# Mutating a minibinder against a Cannabaceae S-protein homolog

The target is an S-protein homolog from the hemp family, Cannabaceae, possibly a single domain of the full protein.

Target sequence: MCEALSWGGETTRVRITNFVGGSTSLRVHCKSDDDDLGVKTLGPHAGFEFKFKTAIEPFYRTFFLCTFEWAGISHSYVVYNQNKAKYAQSCWAIKASGPCLCDCKNPTCTYDKDCYNWAGVATTTKS

The binder is a 66-residue miniprotein.

Starting sequence: QIFSEKELFEILEEFYQELKKQGRKYLPLQLLNQMLDFFEDKGVQQQQFLIFSKKHEAEVDRILSR

Co-folded model of the target and the binder:
Amino acid sequence: MCEALSWGGETTRVRITNFVGGSTSLRVHCKSDDDDLGVKTLGPHAGFEFKFKTAIEPFYRTFFLCTFEWAGISHSYVVYNQNKAKYAQSCWAIKASGPCLCDCKNPTCTYDKDCYNWAGVATTTKS
Amino acid sequence: QIFSEKELFEILEEFYQELKKQGRKYLPLQLLNQMLDFFEDKGVQQQQFLIFSKKHEAEVDRILSR
């Protein structure tokens, strides 16, 4: 288990699992202002988890941005935002279509709760 | 909810005015977090914000540096 080097606050966990499909490896690079977790290479359905203590200062909040790369594709997503976090533990299944929250009680992360899409909708024709 | 690029730049201008009032300096990821929160409070989805901010990185930087 990789542990982020932040001090103070409540202990929080994030798990990331590769569900991009096929035999595709997923490279994951997560960082905050305090911690750079380095690149993790995940085989199919492999995952990693990291723990950190959330910030206790009113003007500094813990925020983890991750970049996900596979097969020449690269996407970014904020997997943890202290101001918006609903749970002490967030478990993400990273699919080709987008990141999905899964039930953390499932160690294989095979049961999706909420799915999002990598392709944001920023069109000039919708209003 | 889907936002046009014009609307996203209008939200960015509002954020800039609030940031200017605060007079605070933020570390790079803290600034991104503050901006994301502001956009999400207006109803913008995270993925739309991240794509917008990357696509228009130079213009966003110019606006925030005024």
């Amino acid at each position: 288990m990789c542990e982020a080097l932040s001090w103070g606050g409540e202990t929080t966990r994030v798990r990331i699992t590769n569900f991009v499909g096929g035999s595709t490896s997923l490279r994951v690079h997560c960082k905050s202002d305090d911690d750079d977790l380095g690149v993790k290479t995940l085989g199919p359905h492999a995952g990693f988890e990291f723990k950190f203590k959330t910030a206790i200062e009113p003007f500094y909040r813990t925020f983890f941005l991750c970049t996900f790369e596979w097969a020449g594709i690269s996407h970014s997503y904020v997997v943890y935002n202290q101001n918006k976090a609903k749970y002490a533990q967030s478990c993400w299944a990273i699919k080709a279509s987008g990141p999905c929250l899964c039930d953390c009680k499932n160690p294989t992360c095979t049961y999706d709760k909420d799915c999002y899409n990598w392709a944001g909708v920023a069109t000039t024709t919708k209003s | 909810q889907i936002f046009s690029e014009k609307e996203l730049f209008e939200i960015l201008e509002e954020f800039y005015q609030e940031l200017k009032k605060q007079g605070r300096k933020y570390l790079p990821l803290q600034l991104l977090n503050q901006m994301l929160d502001f956009f999400e409070d207006k109803g913008v989805q995270q993925q739309q914000f991240l794509i917008f901010s990357k696509k228009h990185e130079a213009e966003v930087d110019r606006i925030l540096s005024r």

The site on the target combines strand residues, including F63, Y77, V78 and N81, with loops around D33, R61, K84 and W118. The binder meets it mainly through its second and third helices.

All structures and binding effects here come from computation, not experiment. Each design adds mutations to the reference, meaning the best binder so far, and is compared with it.

## I2→D/L50→V

Is the I2→D/L50→V variant predicted to bind less or more avidly than the reference?

Prediction: Much less avidly.

The binder's loop residue I2 touches target V121, and L50 in helix 3 rests against target Y77. The variant has no reliable modelled pose. Both a charge beside valine and a shorter reach toward tyrosine could be costly.

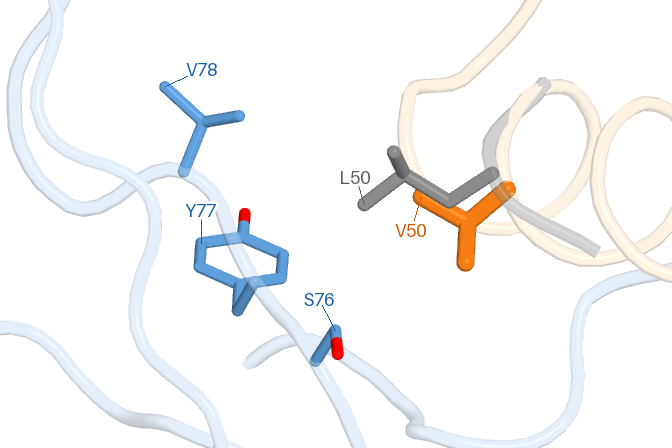
L50→V overlaid on the reference pose near target S76, Y77 and V78, with the old side chain gray, the new one orange and target residues blue. Dashes in these pictures mark polar contacts in a single prediction; some don't hold up in repeat predictions, and the text doesn't count them.

## R24→V/Q48→E

Is predicted binding preserved, improved or reduced following R24→V/Q48→E?

Prediction: Reduced.

Loop residue R24 lies against target F59, while Q48 in helix 3 grazes target G120. The new pose is uncertain, but valine lacks arginine's reach, and glutamate brings charge to an uncharged stretch of loop.

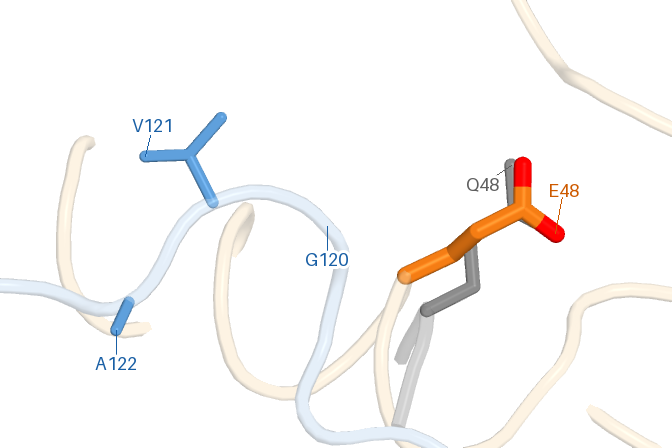
Q48→E beside target G120, V121 and A122.

## P28→H/Q47→Y

Is modelled binding gained or reduced with P28→H/Q47→Y?

Prediction: Sharply reduced.

P28, early in helix 2, brushes target D33. Q47 in helix 3 hydrogen-bonds to the target's N117 backbone and touches G120. No dependable pose emerges; the tyrosine may be too bulky, or losing proline may unsettle the helix's start.

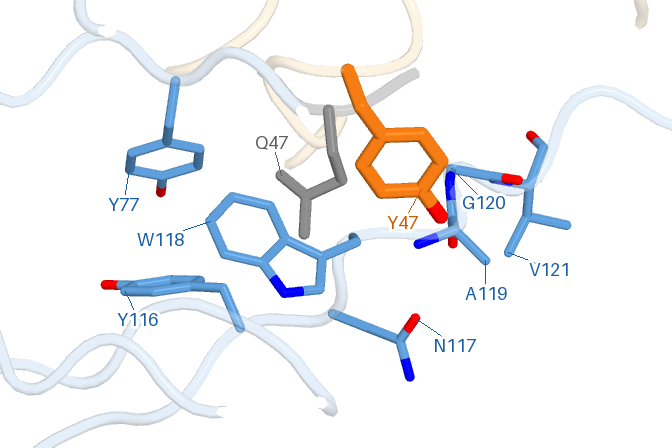
Q47→Y overlaid on the reference pose near target Y77, N117, W118 and G120.

## N33→A/Q47→M

Is N33→A/Q47→M expected to make the binder stick better?

Prediction: Yes, it improves binding.

In helix 2, A33 keeps the contact with target F63 but gives up asparagine's hydrogen bond to target N81. M47 trades its predecessor's hydrogen bond for contact with target Y77 and W118. Flexible, nonpolar methionine plausibly suits those rings, though either mutation could supply the gain. This design becomes the reference.

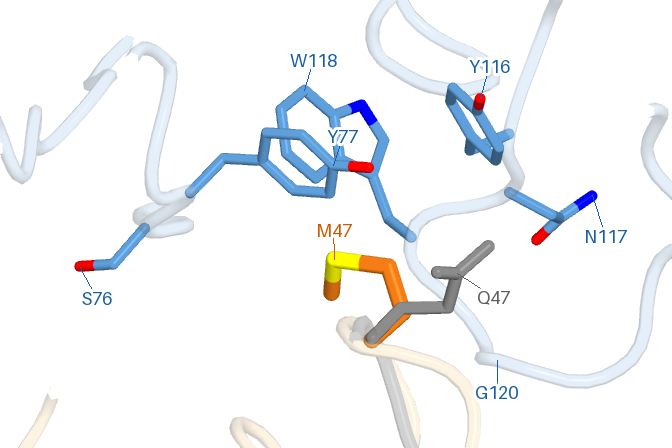
Q47→M among target Y77, N117, W118 and G120.

## Q48→N

Would you expect Q48→N to loosen the binder's hold?

Prediction: No, it tightens it.

Where glutamine only skims target G120, asparagine sits against it and hydrogen-bonds to the V121 backbone. The shorter side chain seems to put its amide at the right distance. Binder I2 also gains contact with target A122 and T123, and binder Q45 with target V121. N48 is carried forward.

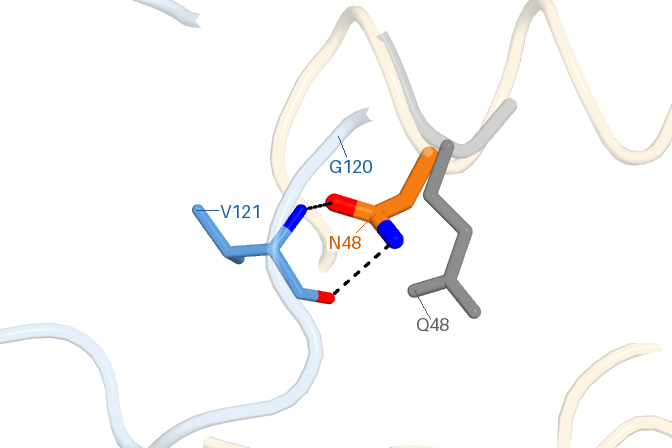
Q48→N next to target G120 and V121.

## R24→N/L27→Y/M47→G

Is the R24→N/L27→Y/M47→G variant predicted to bind less well than the reference?

Prediction: Yes, far less well.

Loop residues R24 and L27 touch target F59 and D33, respectively. The variant cannot be placed reliably. Glycine is a natural suspect, since it removes the side chain facing target Y77 and W118 and tends to weaken helices, but the loop mutations may contribute.

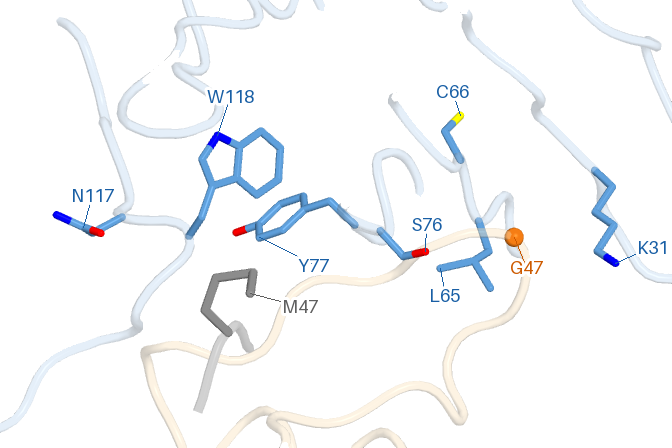
M47→G overlaid on the reference pose near target Y77, N117 and W118.

## L32→M/Q45→E

Should the L32→M/Q45→E variant bind less or more avidly in the model?

Prediction: About equally avidly.

In helix 2, methionine turns L32's glancing contact with target L65 into a fuller one. Loop residue 45 touches target V121 as either glutamine or the similarly shaped glutamate. The effects may be small or may cancel, and the reference stays.

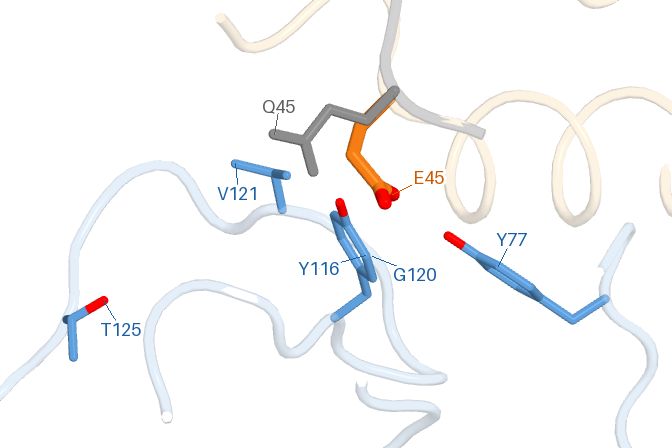
Q45→E near target Y116, G120 and V121.

## L27→G/D37→N/E40→M

Does L27→G/D37→N/E40→M preserve, improve or reduce computed binding?

Prediction: It improves it.

G27 loses leucine's contact with target D33, and binder L29 loses its backbone hydrogen bond to that residue. In helix 2, N37 keeps the hydrogen bond to target N81 and the contact with K84, but now touches N83 without bonding to it. Residue 40 only grazes target K84, before and after. These contacts don't explain the gain. All three mutations enter the reference.

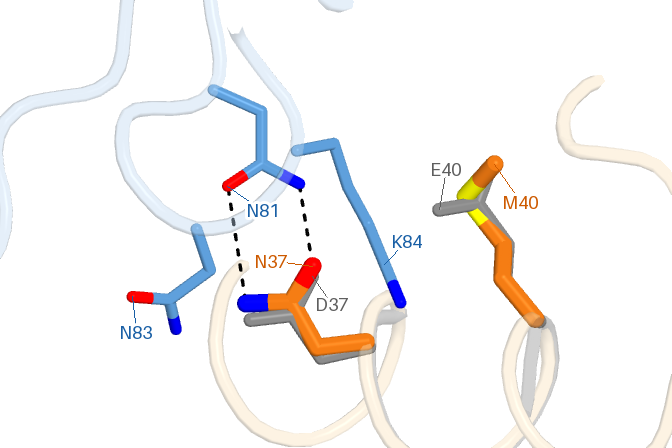
D37→N and E40→M beside target N81, N83 and K84.

## Y26→D/D41→V/L50→I

With Y26→D/D41→V/L50→I, is predicted binding gained or reduced?

Prediction: Greatly reduced.

Loop residue Y26 brushes target F59, and D41 in helix 2 forms a salt bridge with target K84. The variant's pose is unresolved. Valine cannot keep that bridge, and isoleucine, branching nearer the backbone, may fit target Y77 less well than leucine.

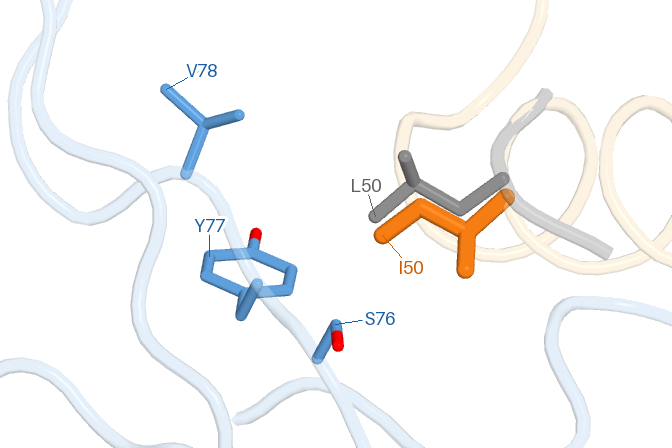
L50→I overlaid on the reference pose near target S76, Y77 and V78.

## L29→H/Q34→S/N48→L

Does L29→H/Q34→S/N48→L make the modelled binder stick better?

Prediction: No, it makes binding much worse.

In helix 2, L29 nestles against target S32, D33 and F63, while Q34 skims target R61 and N83. No trustworthy pose results. Histidine is a more polar partner for F63, and leucine cannot make N48's side-chain hydrogen bond; either could matter.

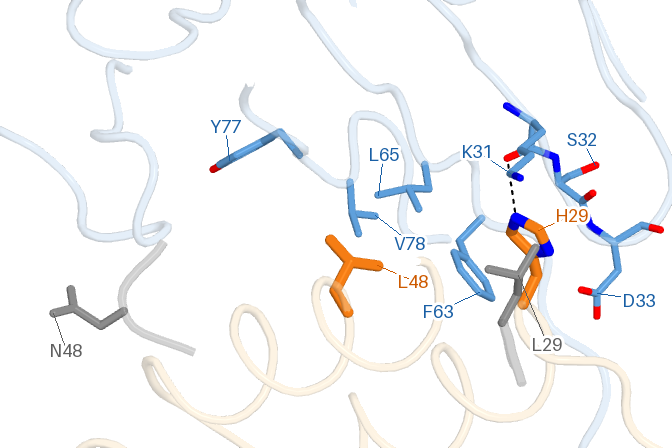
L29→H and N48→L, with target residues including S32, D33, F63 and Y77.

## L36→M

Would you expect L36→M to weaken the hold on the target?

Prediction: No, the hold is essentially unchanged.

L36 in helix 2 touches target V78. Methionine keeps that contact and reaches F63 too, suggesting that either sizeable nonpolar residue fills this space adequately. The reference keeps leucine.

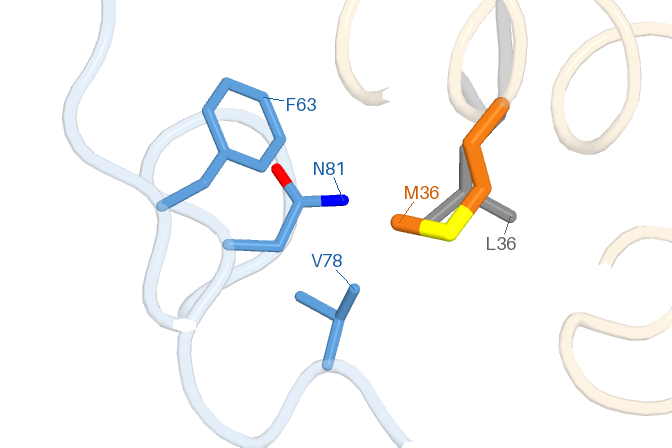
L36→M near target F63, V78 and N81.

## L29→V/L32→F/Q46→M

Does the L29→V/L32→F/Q46→M variant bind less well in the model?

Prediction: Yes, much less well.

Q46 in helix 3 lies against target Y77 and V78 and hydrogen-bonds to the V78 backbone, a bond methionine is ill-equipped to replace. Valine may also fall short of target F63, and phenylalanine may crowd target L65. Without a reliable pose, these remain guesses.

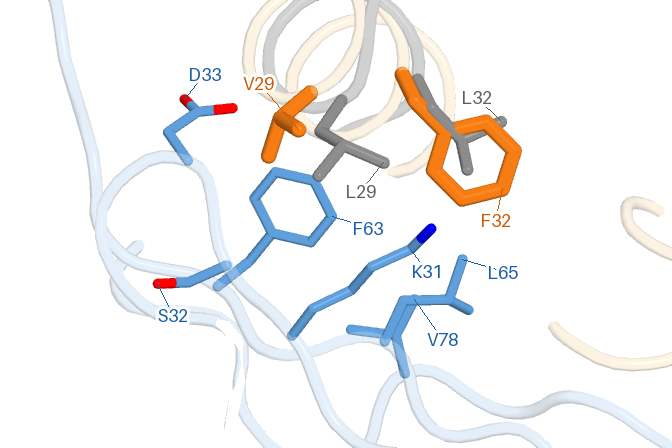
L29→V and L32→F overlaid on the reference pose near target D33, F63 and L65.

## L29→M/L36→Q

Is the L29→M/L36→Q variant expected to bind less or more avidly?

Prediction: Far less avidly.

The two leucines cover target F63 and V78, and the variant finds no well-defined position. Glutamine brings a polar amide to a spot where leucine and methionine both serve, a plausible penalty, although M29 could also fit poorly.

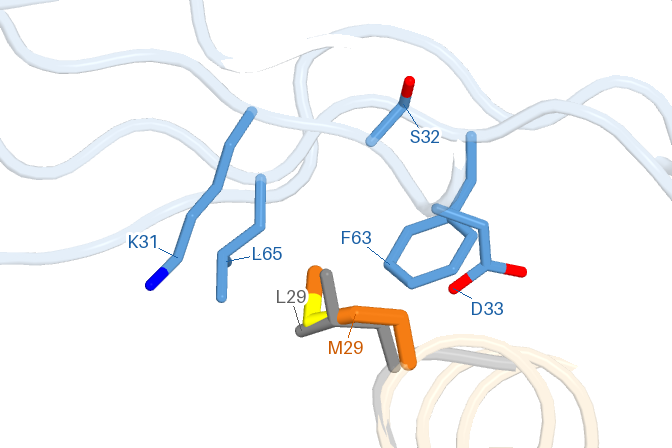
L29→M overlaid on the reference pose near target S32, D33 and F63.

## L50→R

Is computed binding preserved, improved or reduced by L50→R?

Prediction: Strongly reduced.

This mutation alone leaves the pose uncertain. Leucine offers target Y77 a compact nonpolar surface, and long, charged arginine probably cannot settle into the same space. The earlier valine and isoleucine designs hint that shape matters too, though both carry other mutations.

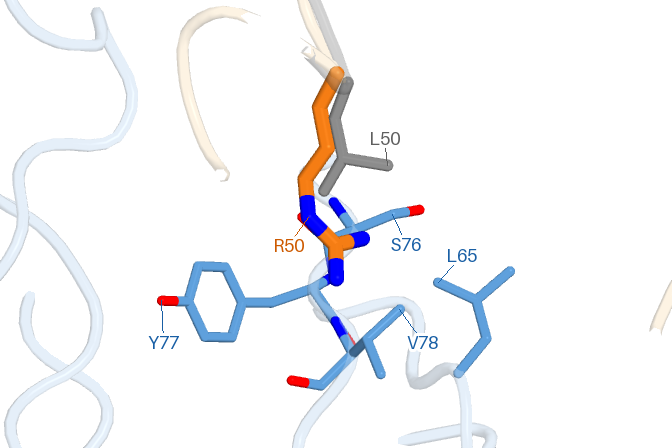
L50→R overlaid on the reference pose near target L65, S76, Y77 and V78.

## I2→E/A33→R

Is binding predicted to be gained or reduced with I2→E/A33→R?

Prediction: Reduced, by a wide margin.

In this reference, I2 only skims target V121, A122 and T124, while A33 sits against target F63. The variant's placement is unclear. Arginine may overfill a space that holds alanine or asparagine, though glutamate's share is unknown.

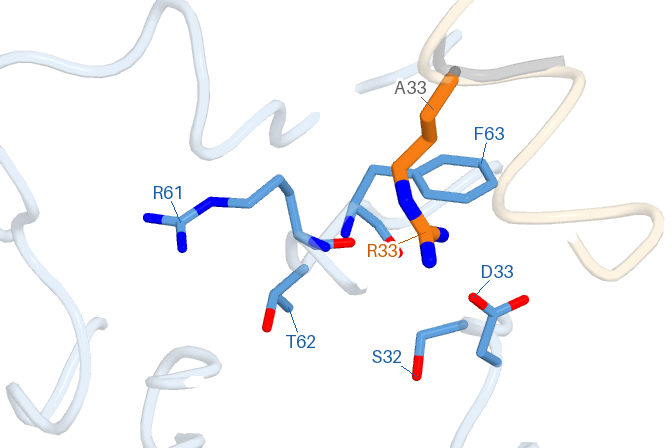
A33→R overlaid on the reference pose near target D33, R61 and F63.

## Q45→R/L50→Y

Should Q45→R/L50→Y make the binder stick better, going by the model?

Prediction: No, binding gets far worse.

Q45 touches target V121 and L50 touches target Y77, but the variant has no convincing pose. Aromatic rings can stack, yet this space may not accommodate another tyrosine. Arginine's length and charge could also interfere.

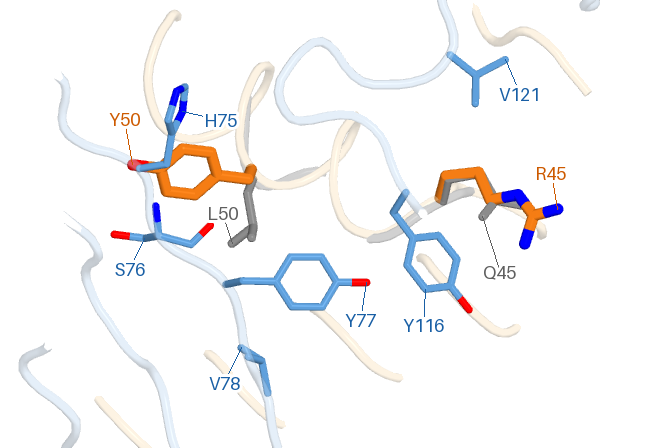
L50→Y and Q45→R overlaid on the reference pose near target Y77, V78 and V121.

## Q30→L/L36→A

Would you expect Q30→L/L36→A to loosen the binder's grip?

Prediction: Yes, it loosens greatly.

Q30 in helix 2 hydrogen-bonds through its side chain to target D33 and the R61 backbone, and touches Y60. Leucine retains only a bond from its own backbone to D33. A36 touches target F63 but no longer V78, and binder L29 gains contact with target K31. Losing the amide's bonds likely hurts, as may the smaller residue at 36.

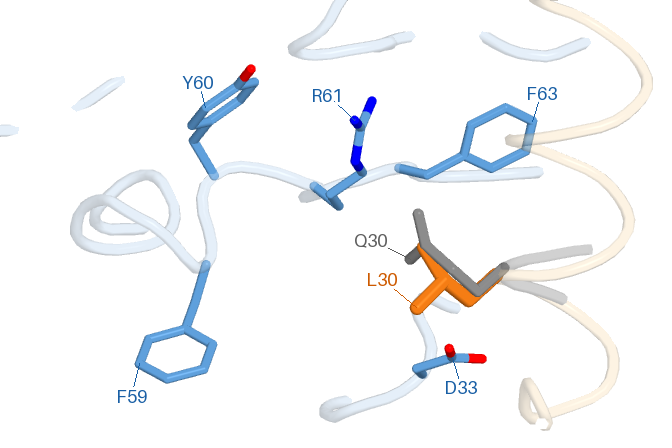
Q30→L beside target D33, Y60 and R61.

## N48→G

Is the N48→G variant predicted to bind less well than the reference?

Prediction: Yes, dramatically less well.

Glycine removes the side chain that touches target G120 and V121 and bonds to the V121 backbone, and the pose becomes unreliable. Added flexibility in helix 3 may compound the loss.

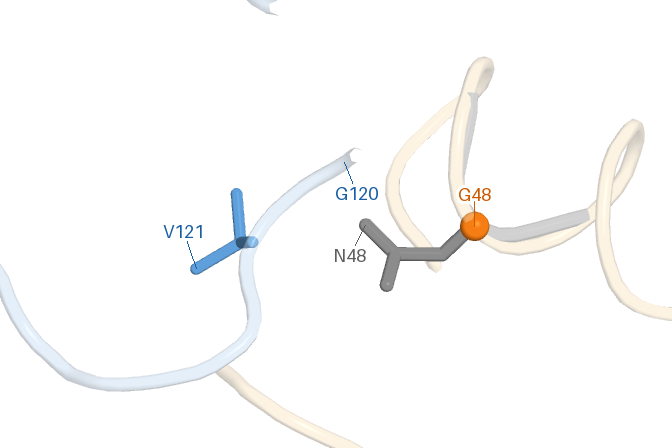
N48→G overlaid on the reference pose near target G120 and V121.

## What this target wants

The best design carries L27→G/N33→A/D37→N/E40→M/Q47→M/Q48→N. It is predicted to bind far better than the start, with a confidently modelled interface.

Final sequence: QIFSEKELFEILEEFYQELKKQGRKYGPLQLLAQMLNFFMDKGVQQMNFLIFSKKHEAEVDRILSR

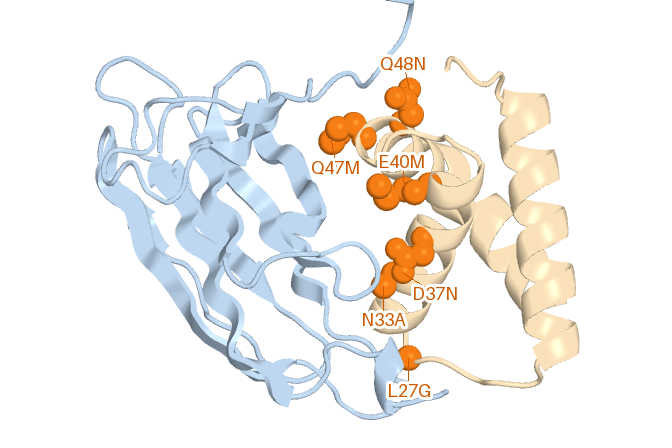
The final complex, with the target pale blue, the binder pale orange and side chains that differ from the start as orange spheres.

The predictions favor well-fitted nonpolar side chains over the target's hydrophobic surface: L29 and a small A33 against target F63, leucine or methionine at 36 against V78, M47 against Y77 and W118, and L50 against Y77. At the edges, binder R24 and I51 touch target F59 and A119.

They also favor binder amides placed for hydrogen bonds: Q30 to target D33 and the R61 backbone, N37 to N81, Q46 to the V78 backbone, and N48 to the V121 backbone. Binder D41 adds a salt bridge to target K84.

The firmest lessons come from single mutations: asparagine beats glutamine and glycine at 48, methionine is tolerated at 36, and arginine is strongly disfavored at 50. More tentatively, since the mutations come in groups, the predictions argue against replacing L29 or L50, putting bulk at 33, making 36 small or polar, and giving up the polar groups at 30, 41 and 46.